Supplementary Note: Sequential substitutions in a nanobody against ester cyclase

The target is an ester cyclase from Streptosporangiaceae.

Target sequence: MSDLWAVKRQLADALNEHNLEAVLEVFSPDAVLVSPFGVAEGHEQIGWMYEQVFRSFPDFQLIVWYEATACDAPMMVEWTATGTHLGPILLPDGREMEATNRPVTFRGTCASFVEDGKIKTHREYFDQLELYTQLGLGLAEVAS

Starting nanobody (VHH), numbered sequentially along the chain: EVQLVESGGGLVQAGGSLRLSCVASGITSDIYRMAWYRQPPGNERDWVATIGRSRTVYADSVKGRFTVSRDNAKNTLYLQMNSLEPEDTATYYCWDFFRRIWGQGTLVTVSS

Predicted starting complex, target first:
């Protein structure tokens, strides 16, 4: 087990403890996080983004599948996230959806580039439809 | 074929205690992401608590009175309910986040 992967385990552990300070310690001060929720630069924006996750899903947890790839540059993993929708969630169209009390389980993958023992770039990919349909939303045709 | 079966419900006086069990059959993994919900008569299901690998989170209405625990060797989730109040009357359900299945429920009635 290489020290390289310790950073990813530290991140997952910090996220599972909802310890925002510990999450930010894993990222370099100028790190960039890219996700379907948007782009966050630096600790303040990254912290706000994770804080929204904890606000929406106070019982948010990750299962990380470190053995899904052999790729370590970037370090790539698959993950499953679970939670209960107990707080407001900001939708892509700018609306804030009230808590539904619905449980969710959704899957994704991420790639992390590490420099000097900290994450410099972190890219998240997940199925937003999988998430939103569990919250009671569906697809609608966009008016022309 | 996978099932969650709750048991331990019944009639109890206010201030009393009750322990619910949720047995998961057909599961071979020792990793569980589980929750307790309850449905009061005539109402929607409400979240009670979530247990994961490192954290347990409780609804404010049950904090300090209810405790969730897990015995992975027996594939069983427990809900210890103390200082019960009439408002705790509900059918209690367990939920498996990973398999996305509900149990059938067990009725708890708290009399004043």
């Amino acid at each position: 087990m290489s020290d390289l992967w310790a950073v990813k385990r530290q991140l997952a552990d910090a996220l599972n403890e909802h310890n925002l300070e510990a999450v930010l310690e894993v990222f370099s001060p100028d790190a960039v996080l890219v996700s379907p929720f948007g782009v966050a630069e630096g600790h303040e924006q990254i912290g706000w983004m994770y804080e929204q996750v904890f606000r929406s899903f106070p019982d948010f947890q990750l299962i990380v599948w470190y053995e899904a790839t052999a790729c370590d540059a970037p370090m790539m993993v698959e993950w499953t996230a679970t939670g209960t929708h107990l707080g407001p969630i900001l939708l892509p169209d700018g609306r804030e959806m009230e808590a539904t009390n619905r449980p969710v389980t959704f899957r994704g993958t991420c790639a992390s580039f590490v420099e000097d023992g900290k994450i410099k770039t972190h890219r998240e990919y997940f199925d937003q439809l999988e998430l939103y349909t569990q919250l009671g939303l569906g697809l609608a045709e966009v008016a022309s | 074929e996978v099932q969650l079966v709750e048991s331990g419900g019944g009639l109890v006086q206010a201030g009393g205690s009750l322990r619910l069990s949720c047995v998961a059959s057909g599961i071979t993994s020792d990793i569980y992401r589980m929750a307790w919900y309850r449905q009061p008569p005539g109402n929607e299901r409400d979240w009670v608590a979530t247990i994961g690998r490192s954290r347990t989170v409780y609804a404010d209405s049950v904090k300090g009175r209810f405790t969730v625990s897990r015995d992975n060797a027996k594939n069983t989730l427990y809900l210890q309910m103390n200082s019960l109040e009439p408002e705790d009357t509900a059918t209690y359900y367990c939920w498996d986040f990973f398999r996305r299945i509900w149990g059938q429920g067990t009725l708890v009635t708290v009399s004043s």

All structures and outcomes below are computed; a model's estimate of the interface, not a laboratory measurement, decides how each variant ranks.

1. Trial 1 makes the substitution F97T in CDR3 of the starting design, the first template. Phe97 packs against target residues Thr82, Gly83 and Pro103, and its backbone hydrogen-bonds to Thr105. The variant is expected to be a much weaker binder, and the template stands. The model gives no reliable placement for Thr97; a plausible reason is that threonine is too small to replace the aromatic ring's nonpolar surface.

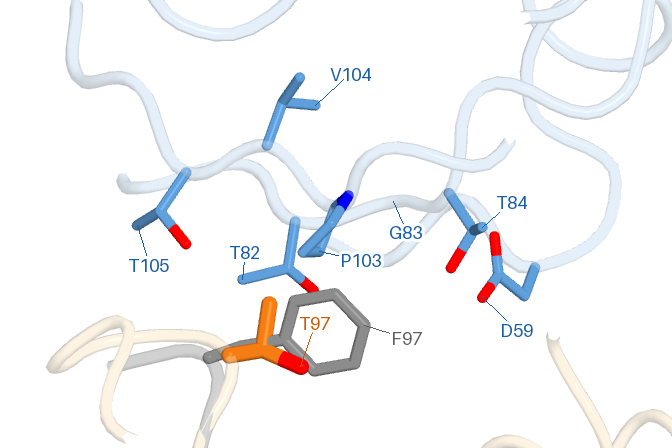
F97T laid onto the template's pose, with the old side chain in gray, the new one in orange and target residues, including Thr82, Pro103 and Thr105, in blue. In every panel, a dashed line is a polar contact in that particular model; the discussion ignores those that don't recur across predictions.

2. Trial 2 tests F97H at the same position, where Phe97 has the contacts just described. The calculation strongly disfavors it, and the template is kept. The new side chain's position is again uncertain. Histidine is aromatic but smaller and more polar than phenylalanine, which may suit the surface around Pro103 poorly.

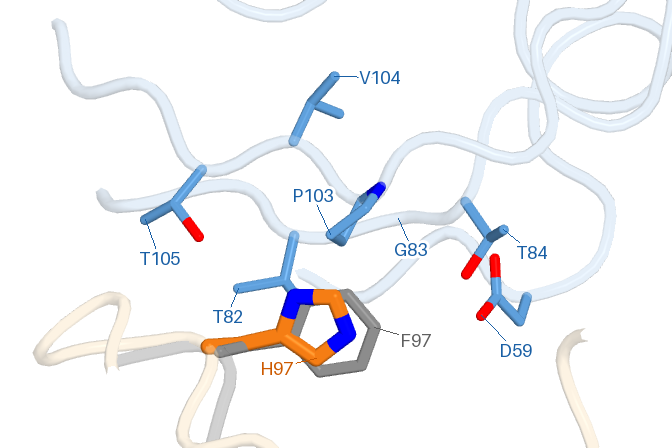
Close-up of F97H near target residues Thr82, Gly83, Pro103 and Thr105.

3. Trial 3 combines G52D/F97L/R100F. In the template, Gly52 in CDR2 makes only slight contact with target Gln61, Phe97 sits against Thr82, Gly83 and Pro103, and Arg100 in CDR3 packs against Thr105. Predicted binding is far weaker, so none of the three is carried forward. No dependable contacts can be read for the variant, and the trial alone cannot say which substitution is responsible.

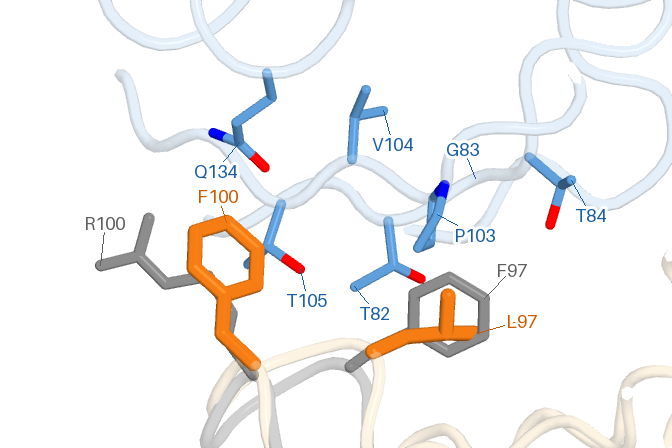
F97L and R100F laid onto the template's pose, near target residues Thr82, Pro103, Thr105 and Gln134.

4. Trial 4 changes one residue, R100E. Arg100 packs against target Thr105, close to the target's Arg107. The variant ranks better and becomes the new template. Glu100 keeps the Thr105 contact and adds a salt bridge with Arg107, while the binder's Arg33 loses a hydrogen bond to the backbone of target Leu62. The likely reason is charge: an acid beside Arg107 attracts where arginine would repel.

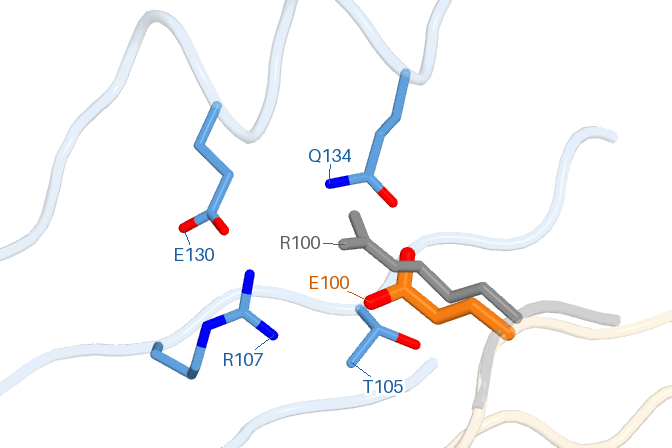
Close-up of R100E near target residues Thr105, Arg107, Glu130 and Gln134.

5. Trial 5 makes Y32L in CDR1. Tyr32 has no steady contact with the target in this template. The two designs are predicted to bind about equally well, and the template is retained. Leu32 has no steady contact either, which would explain why the exchange matters so little here.

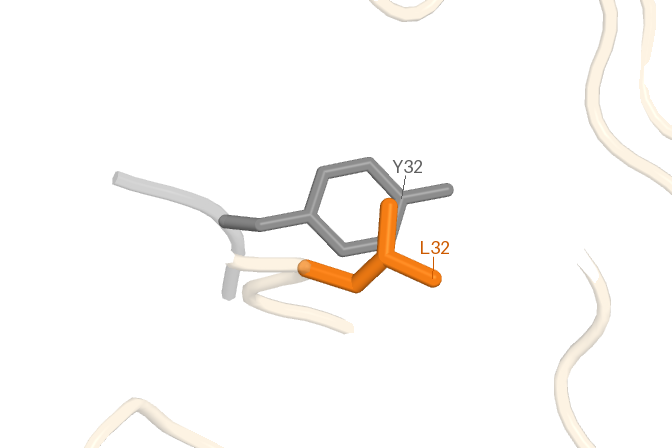
Close-up of Y32L, with no target residue close enough to be drawn.

6. Trial 6 returns to position 97 with F97L alone. Phe97 still packs against Thr82, Gly83 and Pro103, with its backbone bonded to Thr105. The variant ranks far worse, and the substitution is dropped. Its pose is not reliable enough to show new contacts. Leucine is nonpolar but smaller than phenylalanine and lacks a ring, so greasiness alone is probably not enough at this position.

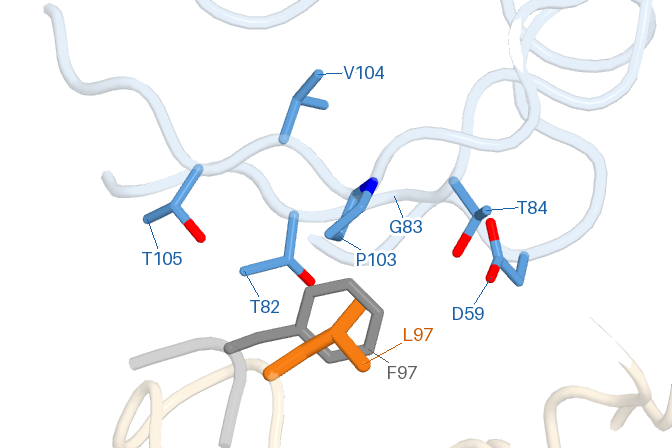
Close-up of F97L near target residues Thr82, Gly83, Pro103 and Thr105.

7. Trial 7 combines T50H/R55Q/W95V. Thr50 in CDR2 packs against and hydrogen-bonds to target Asp59. Arg55, also in CDR2, packs against Glu17 and His18 and hydrogen-bonds to His18 and to the backbone of Pro58. Trp95 in CDR3 packs against Pro103. The triple variant is expected to be a much weaker binder, and the template is unchanged. With no trustworthy pose and three contact residues altered together, the loss cannot be assigned to any one of them.

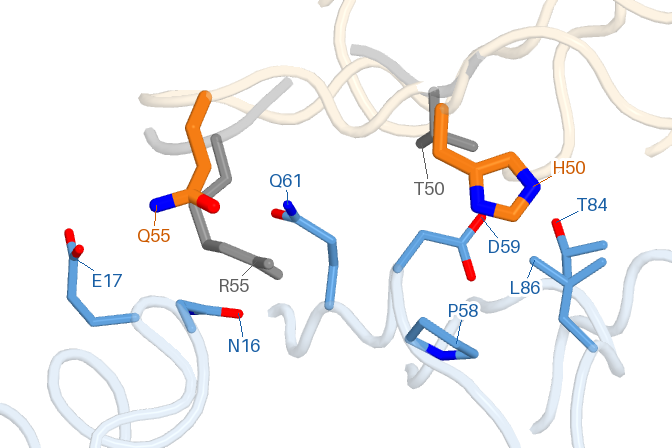
T50H and R55Q laid onto the template's pose, near target residues Glu17, Pro58, Asp59 and Gln61.

8. Trial 8 combines I31L/R55Y/E100R. Ile31 in CDR1 packs against target Ile63, Arg55 contacts Glu17, His18 and Pro58, and Glu100 packs against Thr105 and pairs with Arg107. The calculation disfavors the combination by a wide margin, and the template stands. The new contacts are unresolved. E100R undoes the charge pairing gained in trial 4, which may contribute, but the other two substitutions could matter as well.

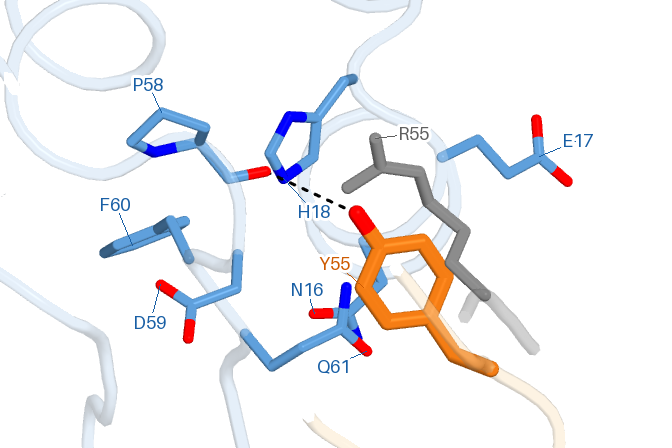
Close-up of R55Y near target residues Glu17, His18, Pro58 and Asp59.

9. Trial 9 combines R33Q/S54R/R55T. Arg33 in CDR1 hydrogen-bonds to target Gln61 and packs against Gln61 and Ile63; Ser54 in CDR2 hydrogen-bonds to Glu17; Arg55 has the contacts given in trial 7. Predicted binding is essentially unchanged, and the template is kept. Gln33 packs against Gln61 and hydrogen-bonds to Thr82 and to the backbone of Asp59. Arg54 finds no steady partner, Thr55 only grazes Asn16 and Gln61, and Tyr32 now packs against Ile63. The contacts gained may offset those lost.

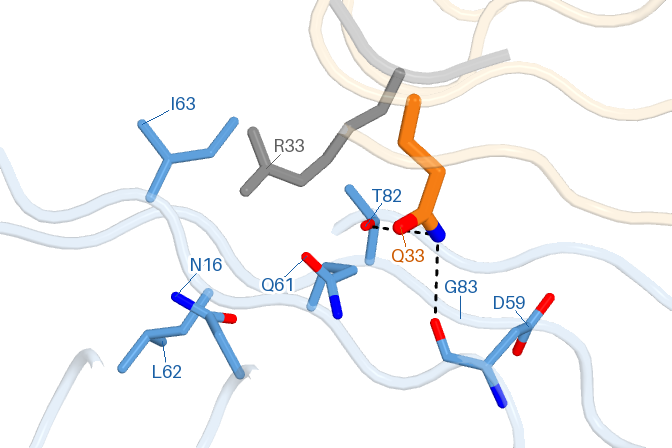
Close-up of R33Q near target residues Asp59, Gln61, Ile63 and Thr82.

10. Trial 10 combines R33V/F98W/E100D. Arg33 contacts Gln61 and Ile63, Phe98 in CDR3 packs against target Ile63 and Trp65, and Glu100 contacts Thr105 and Arg107. The variant ranks far worse, leaving the template in place. Its pose is too uncertain to interpret, and the separate effects of the three substitutions cannot be told from this result.

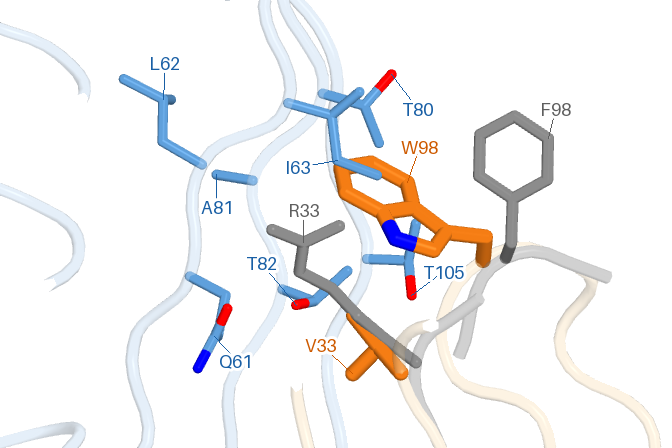
R33V and F98W laid onto the template's pose, near target residues Gln61, Ile63, Thr80 and Thr82.

11. Trial 11 isolates E100D. Glu100 packs against Thr105 and forms the salt bridge with Arg107. Predicted binding is much weaker, and glutamate stays in the template. No dependable contacts are available for Asp100. Aspartate carries the same charge on a shorter side chain, so reach is a likely problem.

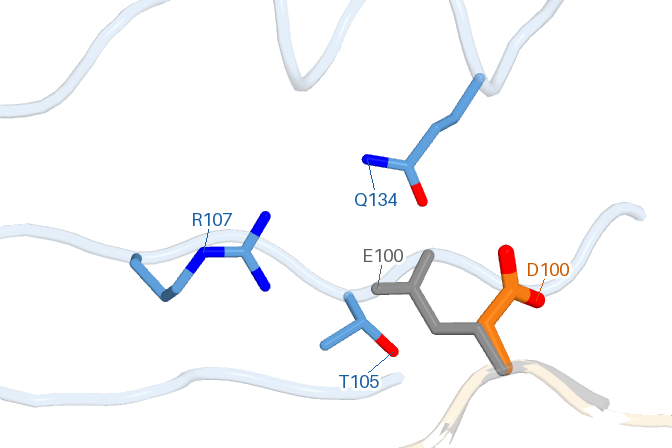
E100D laid onto the template's pose, near target residues Thr105, Arg107 and Gln134.

12. Trial 12 pairs F98L/E100D. Phe98 packs against Ile63 and Trp65, and Glu100 has the contacts described in trial 11. The pair is strongly disfavored by the calculation, and neither substitution is carried forward. The pose is again unreliable. E100D alone gives a similarly large loss, so this trial says little about leucine at position 98.

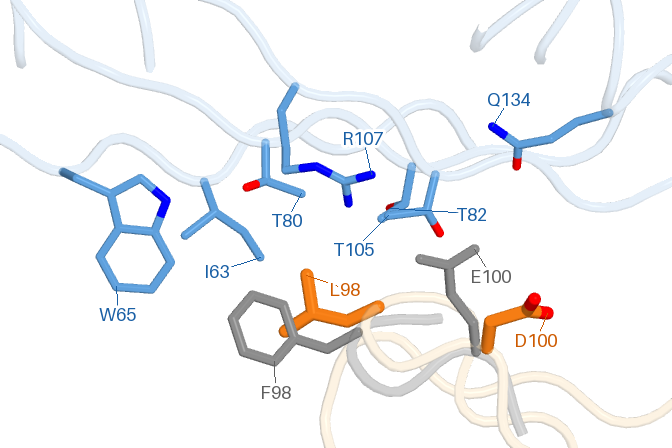
F98L and E100D laid onto the template's pose, near target residues Ile63, Trp65, Thr105 and Arg107.

13. Trial 13 pairs R33V/S54V. Arg33 hydrogen-bonds to Gln61 and packs against Gln61 and Ile63, while Ser54 hydrogen-bonds to Glu17. The variant is favored by the calculation and becomes the new template. Val33 keeps the packing without the hydrogen bond, and Val54 only skims Asn16 and Gln61. Elsewhere, the binder's Trp47 gains packing and a hydrogen bond with Asp59; Tyr37 gains packing on Thr84 but loses its bond to the backbone of Asn101. An uncharged side chain beside Ile63 may help, though the pair is not separated.

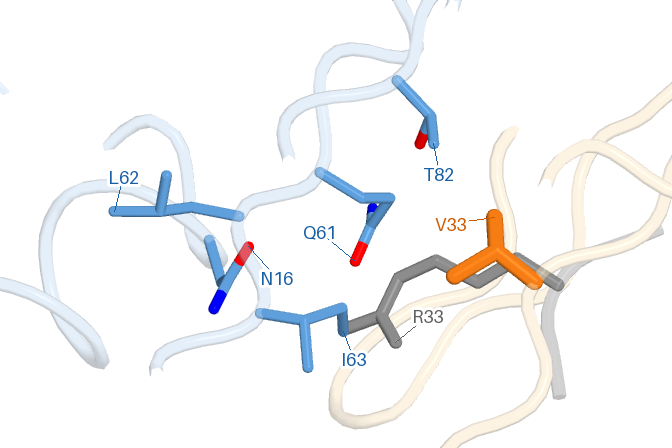
Close-up of R33V near target residues Gln61, Leu62, Ile63 and Thr82.

14. Trial 14 combines S29D/V54G/F98I. Ser29 in CDR1 has no steady target contact, Val54 makes slight contact with Asn16 and Gln61, and Phe98 packs against Ile63, Trp65 and Thr80. The triple variant is expected to be a stronger binder, and all three substitutions enter the template. Asp29 still touches nothing steadily, Gly54 makes slight contact with Glu17 and Gln61, and Ile98 keeps only Thr80. Tyr32 now packs against Ile63, and the backbone of Arg53 hydrogen-bonds to Gln61. The smaller Ile98 may leave room for Tyr32, but the gain belongs to the combination.

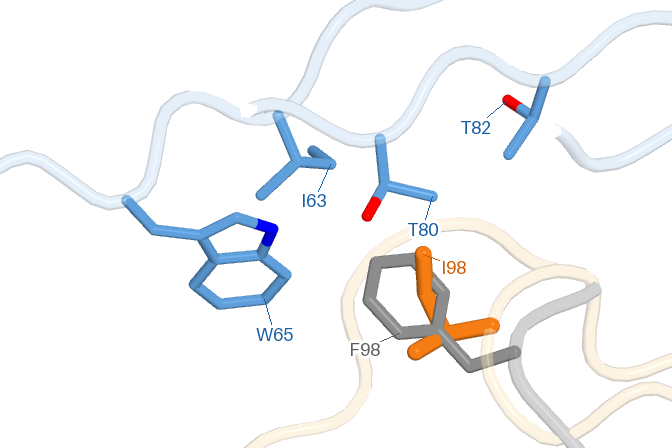
Close-up of F98I near target residues Ile63, Trp65, Thr80 and Thr82.

15. Trial 15 combines Y32I/F97N/E100D. Tyr32 now packs against Ile63 and Trp65, Phe97 against Thr82, Gly83 and Pro103, and Glu100 against Thr105. The variant ranks far worse, and the template holds. Ile32 and Asp100 have no steady contact; Asn97 keeps its backbone bond to Thr105 and its packing on Thr82 but loses Gly83 and Pro103. Ile98 gains Ile63. The lost nonpolar packing fits the result, without showing how much each substitution costs.

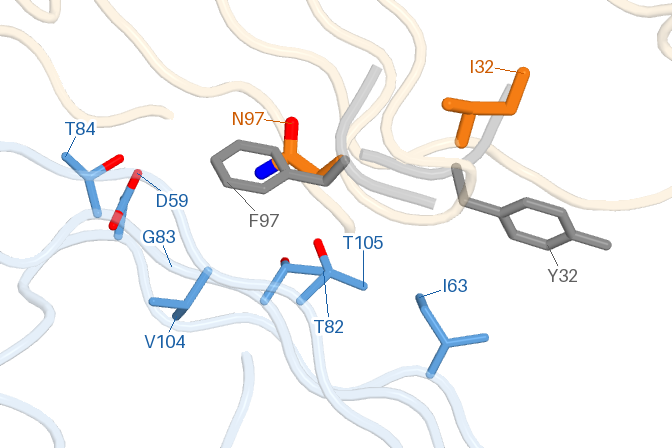
Close-up of Y32I and F97N near target residues Ile63, Thr82, Gly83 and Thr105.

16. Trial 16 pairs V33R/T50H. Val33 packs against Gln61 and Ile63, and Thr50 packs against and hydrogen-bonds to Asp59. Predicted binding is far weaker, and both substitutions are rejected. The new side chains cannot be placed with confidence. Arginine returns a charge beside Ile63 and histidine is bulkier than threonine; either change could contribute.

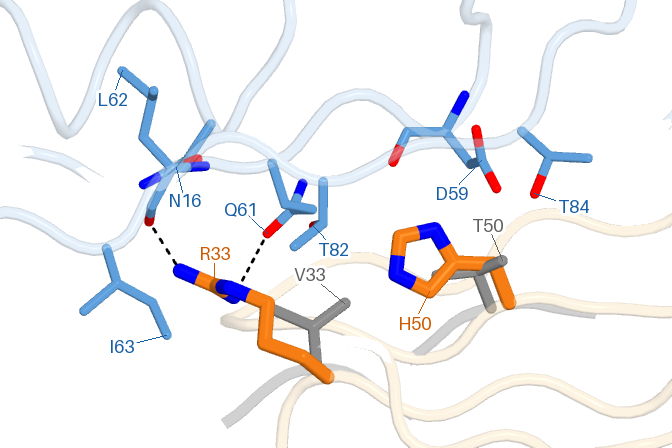
Close-up of V33R and T50H near target residues Asp59, Gln61, Ile63 and Thr82.

The best-ranked design is the one from trial 14, which carries S29D/R33V/S54G/F98I/R100E and is predicted to bind far more strongly than the start.

Final design sequence: EVQLVESGGGLVQAGGSLRLSCVASGITDDIYVMAWYRQPPGNERDWVATIGRGRTVYADSVKGRFTVSRDNAKNTLYLQMNSLEPEDTATYYCWDFIREIWGQGTLVTVSS

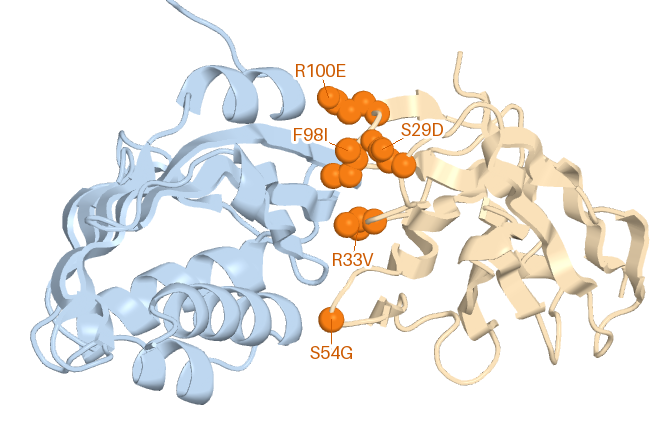
The whole final complex, with the target in pale blue, the binder in pale orange and the side chains that differ from the start as orange spheres.

For this target, the predictions favor a nonpolar CDR3 centered on Phe97, which packs against Thr82, Gly83 and Pro103. Threonine, histidine and leucine each fail there alone, so the position appears to need a large, nonpolar aromatic side chain. Position 100 favors glutamate over arginine, and aspartate is a poor substitute. The final model shows Glu100 packing on Thr105 but no longer lists the salt bridge with Arg107, so the charge explanation remains tentative.

Around Ile63, valine at 33 and isoleucine at 98 appear in the improved combinations, though neither is tested alone. Tyr32 packs there in the final design; its earlier tolerance of leucine dates from a template in which it made no steady contact. Thr50 at Asp59 and Trp95 at Pro103 are best kept, since their replacements appear only in combinations that fail, which is suggestive rather than conclusive. Arg55 makes many contacts, yet the combination with threonine there ranks about level, so its importance is uncertain. Position 54 tolerates small residues in the improved combinations. The clearest things to avoid are shrinking or adding polarity at Phe97 and shortening Glu100.